The nanobody covered a mostly helical face of a helix-turn-helix domain-containing protein from Serratia. This surface combined a hydrophobic strip of isoleucines and methionines with an acidic rim and a neighboring loop.

Target sequence: MNTFRCCINQLAKERGITIKQIAQRIGVSRSTAVRMMNSDALSQSGRQMFAIAVGVTLKDINEICRMIDEMEGDFKKGDNHGH

Starting nanobody: QVQLVESGGGLVQAGDSLRLSCAASGRTDSDYVSGWFRQALGKEREFVAVIGSSGDLTYYTDSVKGRFTISRDNAKNTVYLQMNSLKPEDTAVYYCARRPTDDDDDDADSPPHLYWGQGTQVTVSS

In silico complex, binder last:
């Protein structure tokens, strides 16, 4: 799951912001904005642009994403030795 | 150190509502991100809801969107999960968790620390 993408999409829906509007606010094409949101390697500066576009701070959205990722990481209790 | 205690679980019928509470005690002057997760018998654990340290930002797993609401009351140092339109598949042990925001340590020798509650059972009969 791309937690950042999911959070941005949920915030955009709640605030009535379309992906076209996000792209316009960032200064990229709609297809580029979609590609950026789907990237597993989006930089912190890239994440900042999306946070601004939906009206939240980077700190707040990173807190949410980290909590979700850590909670899901704790579900991996088994010893995963493939080596 | 923070101790988390969940309450409000119980047995209800499909369509009913419940409100879970997660009260914290001990050191309570730090900012936290709070969340709920659940584990049903024979299933993998899943996250349910997360609320940011300011209380402005929330996020939900898809299966509960529109039915569950996470909230916090900083004066009571308590996080709530309002569960509406409950379904049998919501049956699980519900756990609260809390992550201090000043514990953003990228050092591999000092991994992030989550505080967990003991869990409260929610059972939804059809």
């Amino acid at each position: 799951m791309n937690t950042f993408r999911c959070c941005i999409n949920q915030l955009a829906k709640e605030r009535g912001i379309t992906i076209k509007q996000i792209a316009q606010r960032i200064g990229v094409s709609r297809s580029t904005a979609v590609r950026m949101m789907n990237s597993d390697a989006l930089s912190q500066s890239g994440r900042q642009m999306f946070a601004i576009a939906v009206g939240v701070t980077l700190k707040d959205i990173n807190e949410i994403c980290r909590m979700i990722d850590e909670m899901e990481g704790d579900f991996k209790k088994g010893d995963n030795h493939g080596h | 150190q923070v101790q988390l205690v969940e309450s409000g679980g119980g047995l209800v019928q499909a369509g009913d509502s419940l409100r879970l509470s997660c009260a914290a005690s001990g050191r309570t002057d730090s900012d936290y991100v709070s969340g709920w997760f659940r584990q049903a018998l024979g299933k993998e654990r899943e996250f349910v809801a997360v609320i940011g340290s300011s209380g402005d930002l929330t996020y939900y797993t898809d299966s509960v969107k529109g039915r569950f609401t996470i909230s916090r009351d900083n004066a009571k140092n308590t996080v709530y999960l309002q569960m509406n339109s409950l379904k049998p598949e919501d049956t699980a042990v519900y756990y609260c968790a809390r992550r201090p925001t000043d514990d953003d340590d990228d050092d591999a020798d000092s991994p992030p620390h989550l505080y967990w509650g003991q869990g409260t059972q929610v059972t939804v009969s059809s």

The structures and binding effects described here were all computed, and none was measured. Residues are numbered sequentially along each chain, not by an antibody convention.

At the start, the nanobody's CDR2 lay across the target's Gln10, Asp60, Glu63 and Ile64, while CDR3 reached Arg66, Met67, Glu70 and Met71. Framework phenylalanines covered the target's Ile68, Met71 and Phe75. Each mutant was made from the running best and compared with it.

The first mutant changed glycine 52 to threonine in CDR2, and computed binding went up. Glycine had only grazed the target's Glu63 and Ile64, whereas threonine rested against both and hydrogen-bonded to Asp60. With a methyl and a hydroxyl, it probably suited this border between hydrophobic and acidic surface. The mutant became the running best.

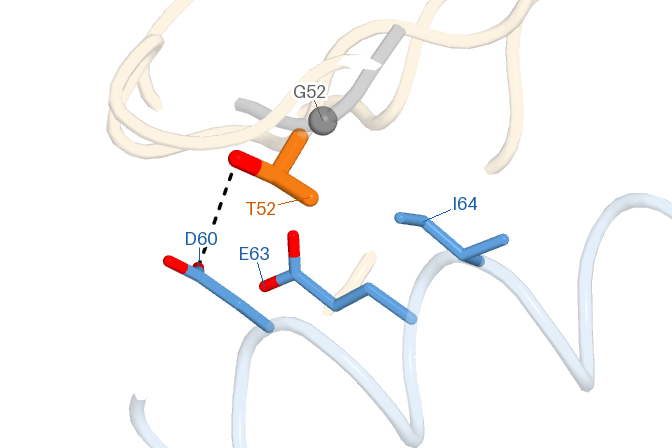
Glycine 52 to threonine is shown beside the target's Asp60, Glu63 and Ile64, with the old residue gray, the new one orange and the target blue. Only one of the repeated predictions is pictured each time, with dashes for its possible hydrogen bonds; the text goes by what most predictions agree on, which may be fewer bonds.

Changing serine 34 to methionine in CDR1 and aspartate 104 to asparagine in CDR3 left computed binding about level. Position 34 only brushed the target's Met67 either way, and position 104 made no lasting contact. New framework hydrogen bonds to the target's Met71 and Glu72 brought no net benefit, and neither mutation was kept.

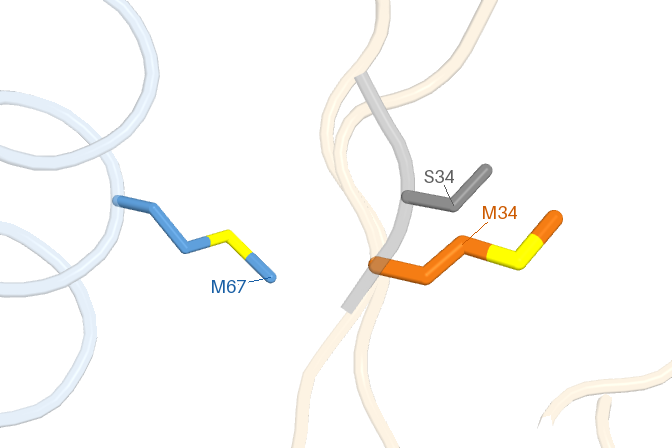
Serine 34 to methionine is shown with the target's Met67.

With tyrosine 59 to valine in CDR2 and arginine 99 to tyrosine in CDR3, computed binding went down. The ring at 59 had spanned the target's Cys6, Cys7, Gln10, Ile64 and Ile68, but valine reached only Cys7 and Ile64. Tyrosine at 99 hydrogen-bonded to the target's Arg66 but gave up a salt bridge to Glu70. Either loss could have been responsible, and the pair was dropped.

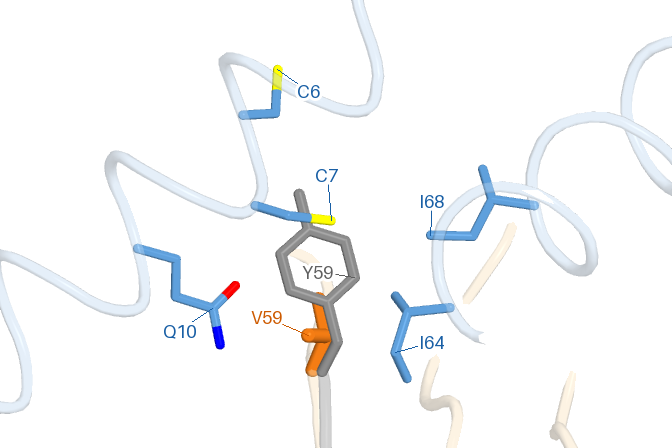
Tyrosine 59 to valine is shown with the target's Cys6, Cys7, Gln10, Ile64 and Ile68.

Valine 50 to proline, at the start of CDR2, also sent computed binding down. Proline kept contact with the target's Ile64 and Ile68 but lost Met67, and hydrogen bonds from other nanobody residues to Asp60 and Gln10 disappeared. Its constrained backbone may have disturbed the strand supporting the loop, so valine stayed.

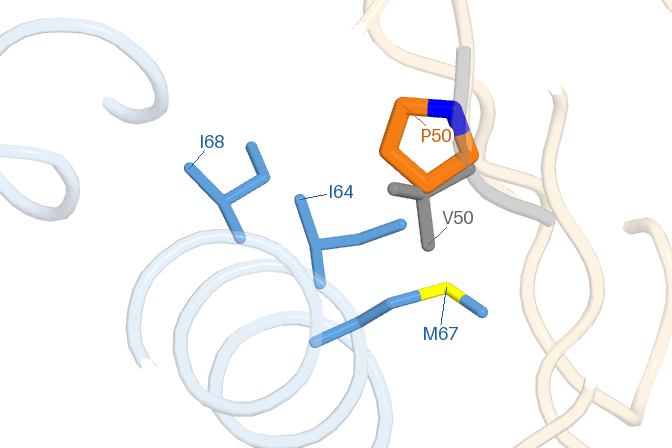
Valine 50 to proline is shown with the target's Ile64, Met67 and Ile68.

The next mutant paired serine 54 to alanine with tyrosine 59 to arginine, both in CDR2, and computed binding went down. Alanine could not retain serine's hydrogen bond to the target's Asp60. Arginine touched the same residues as tyrosine and added a hydrogen bond to Gln10, but a flexible, charged chain may have fitted this largely nonpolar patch less well. Both mutations were discarded, their separate effects unknown.

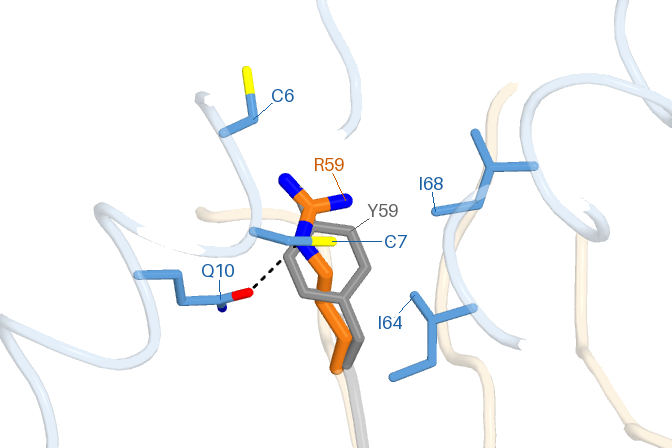
Tyrosine 59 to arginine is shown with the target's Cys6, Cys7, Gln10, Ile64 and Ile68.

Trimming CDR2 with threonine 52 to alanine and leucine 57 to valine left computed binding essentially unchanged. Alanine lost the hydrogen bond to the target's Asp60 but still met that residue and Ile64, while valine preserved leucine's contacts with Leu11, Val56, Asp60 and Ile64. This suggested that modest bulk at 52 mattered more than the hydroxyl. The running best stood.

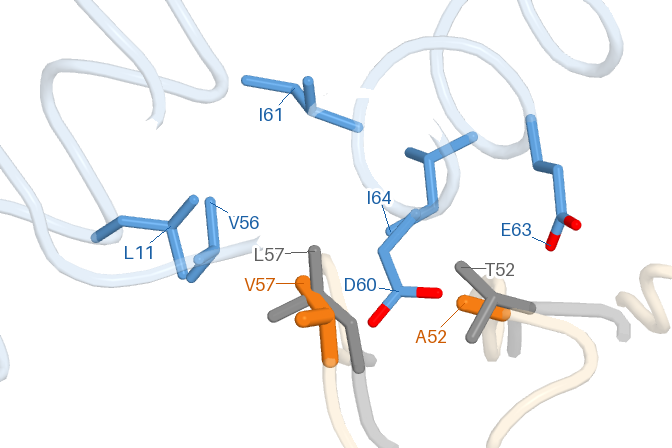
Threonine 52 to alanine and leucine 57 to valine are shown with the target's Leu11, Val56, Asp60, Glu63 and Ile64.

When the mutation was serine 53 to proline in CDR2, computed binding went down sharply. Serine had hydrogen-bonded to the target's Glu63 through both backbone and side chain. Proline has neither an amide hydrogen nor a hydroxyl, and it hardly reached the glutamate. Losing this anchor, along with neighboring CDR2 contacts, probably explained the drop, and serine was retained.

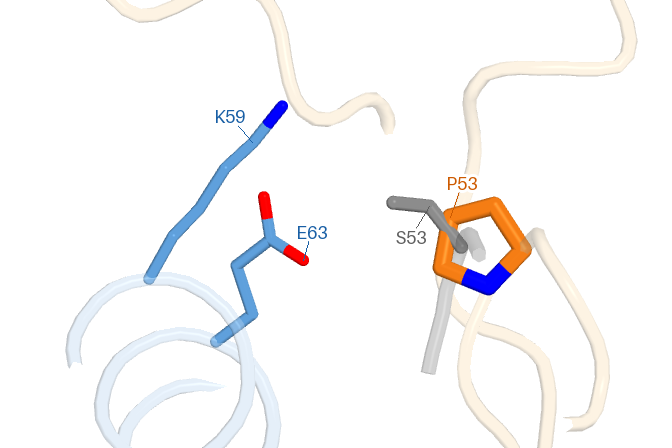
Serine 53 to proline is shown with the target's Lys59 and Glu63.

Aspartate 56 to serine, combined with leucine 57 to valine in CDR2, made computed binding go up. The aspartate had sat near the target's Asp60, and neutral serine removed that likely repulsion. Valine still met the target's Leu11, Val56 and Asp60, though not Ile64, and the nanobody's Ser54 lost its bond to Asp60. Charge relief was a plausible cause, but it was never tested alone. Both mutations entered the running best.

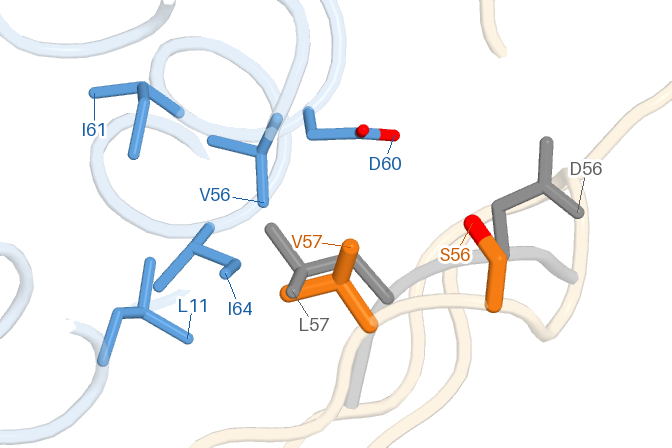
Aspartate 56 to serine and leucine 57 to valine are shown with the target's Leu11, Val56, Asp60 and Ile64.

Computed binding held steady after valine 33 to threonine in CDR1. The similarly shaped threonine still lay against the target's Glu63 and Met67 and added a hydrogen bond to Glu63. That bond may merely have replaced bonds to water, and the mutation was not adopted.

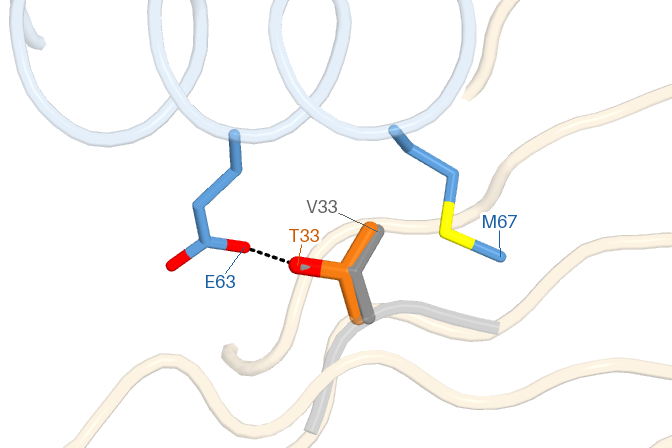
Valine 33 to threonine is shown with the target's Glu63 and Met67.

In CDR3, proline 100 to glutamate and leucine 114 to isoleucine together sent computed binding up. Position 100 had no persistent contact before or after, and isoleucine kept only the target's Met71, where leucine had also touched Met67 and Glu70. The gains lay in the framework: Phe37 met the target's Glu72, while Phe47 and Arg45 formed backbone hydrogen bonds with Glu72 and Gly73, respectively. The pair may have helped indirectly by letting the framework settle against this loop, and it was carried forward.

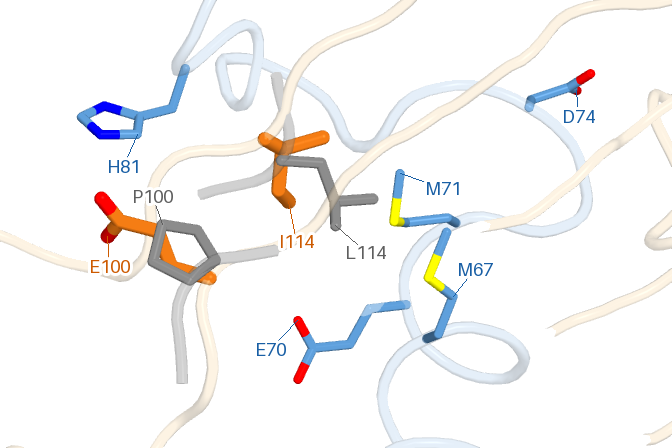
Proline 100 to glutamate and leucine 114 to isoleucine are shown with the target's Met67, Glu70, Met71 and Asp74.

Valine 57 to isoleucine in CDR2 came next, with threonine 101 to asparagine in CDR3, and computed binding went down steeply. Isoleucine lost the target's Leu11, while asparagine added a hydrogen bond to Glu63. The new framework contacts with the target's Glu72 and Gly73 vanished, and the nanobody's Asp31 approached Glu63. Since leucine had been tolerated at 57, size alone was an unlikely explanation. The pair was set aside.

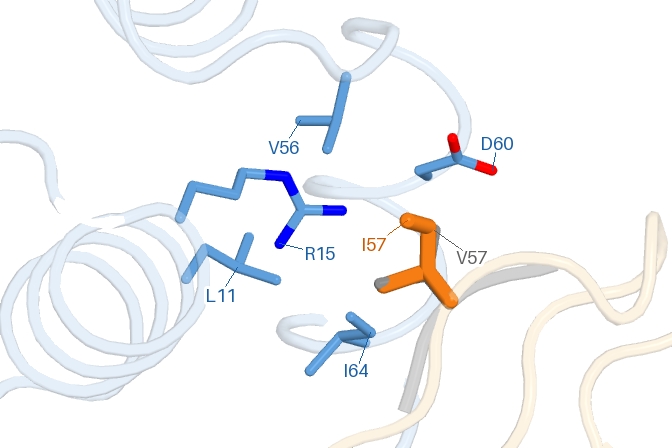
Valine 57 to isoleucine is shown with the target's Leu11, Val56, Asp60 and Ile64.

For threonine 52 to asparagine with serine 53 to aspartate in CDR2, computed binding went down by a wide margin. Asparagine hydrogen-bonded to the target's Asp60 and stayed against Ile64. Aspartate, however, lost both of serine's bonds to Glu63 and put negative charge near Asp60. The nanobody's Lys65 also lost its salt bridge to the target's Glu14. The result fitted an anchoring role for serine 53, though it did not isolate one, and neither change survived.

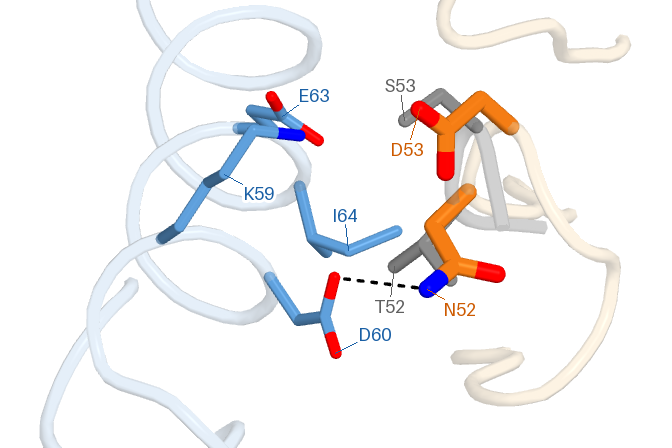
Threonine 52 to asparagine and serine 53 to aspartate are shown with the target's Lys59, Asp60, Glu63 and Ile64.

Tyrosine 59 to lysine in CDR2, together with tyrosine 115 to methionine in CDR3, drove computed binding far down. Lysine reached the same target residues as the ring, while position 115 lost a faint contact with Met71. The nanobody also moved on the target, giving up the framework contacts with Glu72 and Gly73. A flat ring at 59 may have helped set its orientation, although the change at 115 could also have mattered. Both tyrosines were kept.

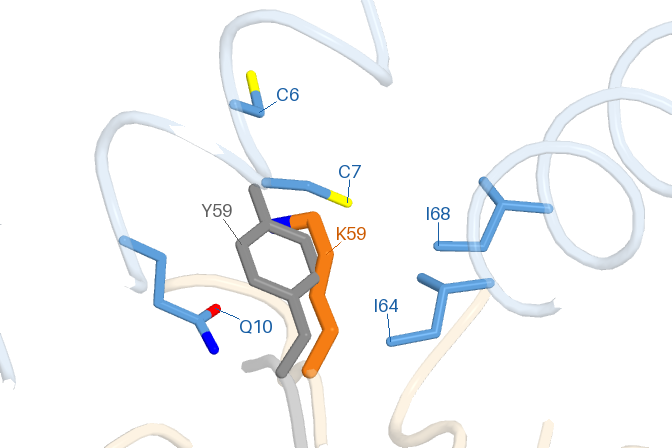
Tyrosine 59 to lysine is shown with the target's Cys6, Cys7, Gln10, Ile64 and Ile68.

Computed binding went down with arginine 98 to glycine and tyrosine 115 to histidine, both in CDR3. The original residues had only skimmed the target's Met67 or Met71, so their own contacts explained little. The framework again let go of the target's Glu72 and Gly73, perhaps because these residues had supported the shape of CDR3. The running best was unchanged.

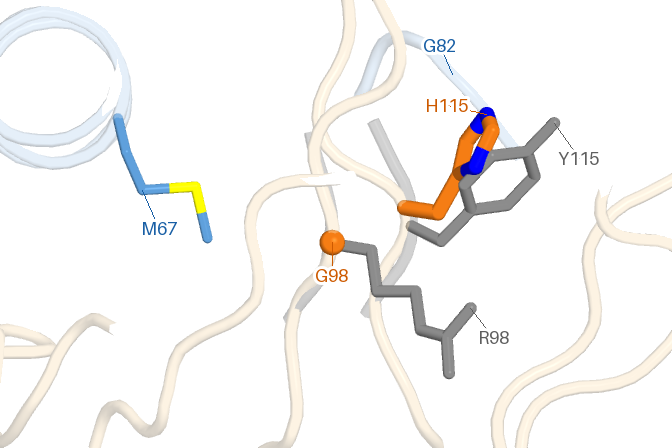
Arginine 98 to glycine and tyrosine 115 to histidine are shown with the target's Met67 and Gly82.

Another mutant joined valine 33 to isoleucine in CDR1 with tyrosine 59 to leucine in CDR2, and computed binding went down markedly. Isoleucine added a contact with the target's Ile64, but leucine fell short of Cys6 and Ile68. Hydrophobicity alone seemed not to replace the ring, though crowding at 33 remained possible. This pair was also dropped.

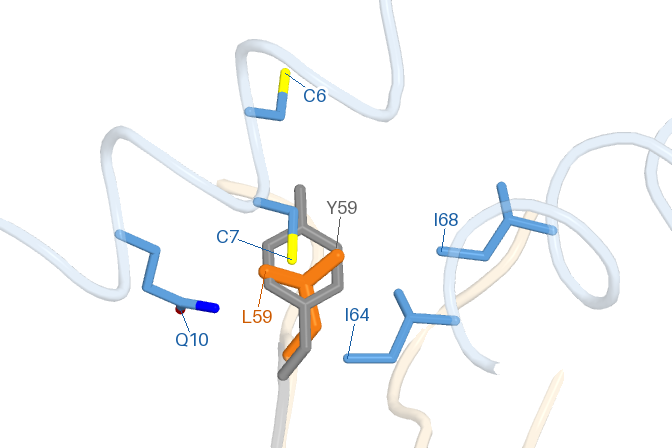
Tyrosine 59 to leucine is shown with the target's Cys6, Cys7, Gln10, Ile64 and Ile68.

Proline 111 to serine in CDR3 made no appreciable difference to computed binding. Neither residue engaged the target consistently, and the proline stayed.

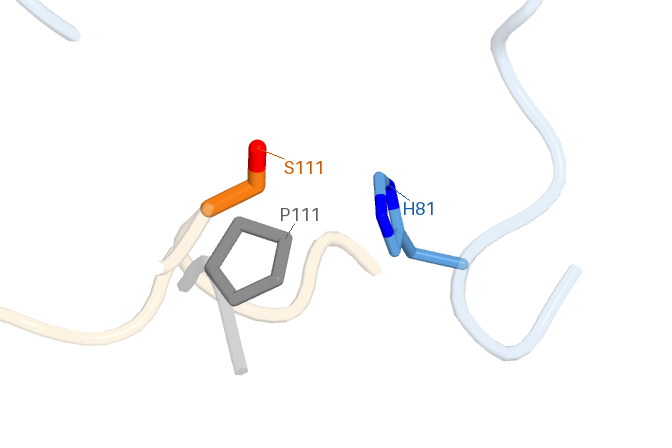
Proline 111 to serine is shown with the target's His81.

With proline 112 to alanine, next along CDR3, computed binding again stayed about level. This position also lay off the interface. Elsewhere, the nanobody's Val50 regained the target's Met67 while its Asp102 lost a salt bridge to Arg66. The mutation was not kept.

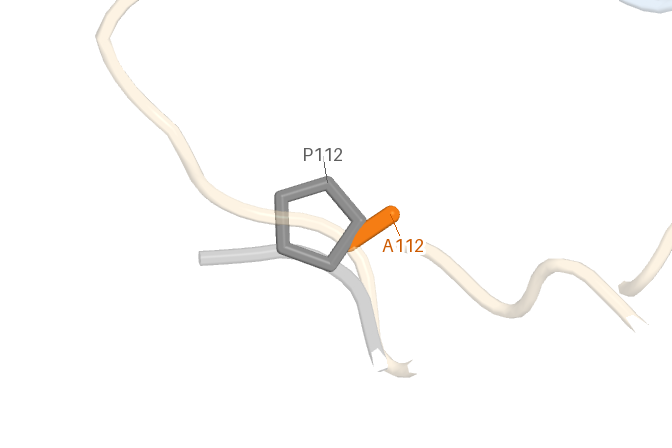
Proline 112 to alanine is shown, with no target residue near enough to draw.

Isoleucine 114 to arginine in CDR3 left computed binding much as it was. Arginine kept contact with the target's Met71 and added a salt bridge to Asp74, but the nanobody's Arg45 lost its backbone bond to Gly73. These changes may have offset each other, and isoleucine remained.

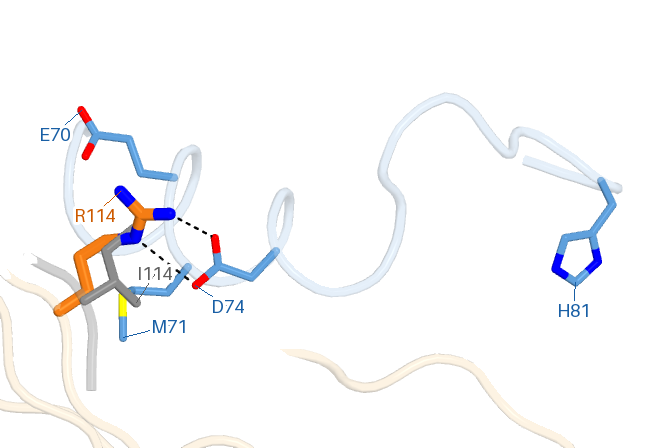
Isoleucine 114 to arginine is shown with the target's Glu70, Met71 and Asp74.

The best design overall therefore carried glycine 52 to threonine, aspartate 56 to serine, leucine 57 to valine, proline 100 to glutamate and leucine 114 to isoleucine. Its computed binding was far above that of the starting nanobody, and its interface was predicted with confidence.

Final nanobody: QVQLVESGGGLVQAGDSLRLSCAASGRTDSDYVSGWFRQALGKEREFVAVITSSGSVTYYTDSVKGRFTISRDNAKNTVYLQMNSLKPEDTAVYYCARRETDDDDDDADSPPHIYWGQGTQVTVSS

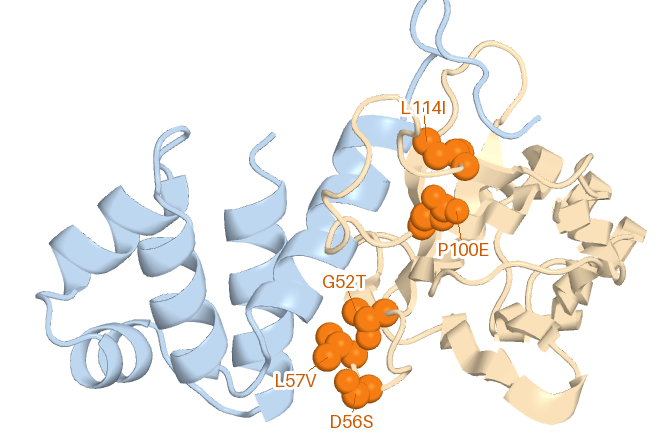
The final complex is shown with the target pale blue, the nanobody pale orange and the mutated side chains as orange spheres.

On this target, the predictions favored hydrophobic cover for Ile64, Met67, Ile68 and Met71, supplied by the nanobody's Val33, Phe37, Phe47, Val50, Ile114 and Trp116. They favored tyrosine at 59, across the target's Cys6, Cys7 and Gln10, although every replacement there came with a second mutation. The acidic rim suited small, uncharged nanobody residues: threonine or alanine at 52, serine at 56 and especially serine at 53, bonded twice to the target's Glu63. Valine or leucine served at 57. The best model also held salt bridges from the nanobody's Arg99 to Glu70, Lys65 to Glu14 and Asp102 to Arg66, plus framework backbone bonds to the target's Glu72 and Gly73.

The predictions disfavored proline at nanobody positions 50 and 53, and mutants that put negative charge near the target's Asp60, removed the ring at 59 or loosened the framework's hold on the target loop. An extra hydrogen bond or salt bridge was not by itself enough to raise computed binding.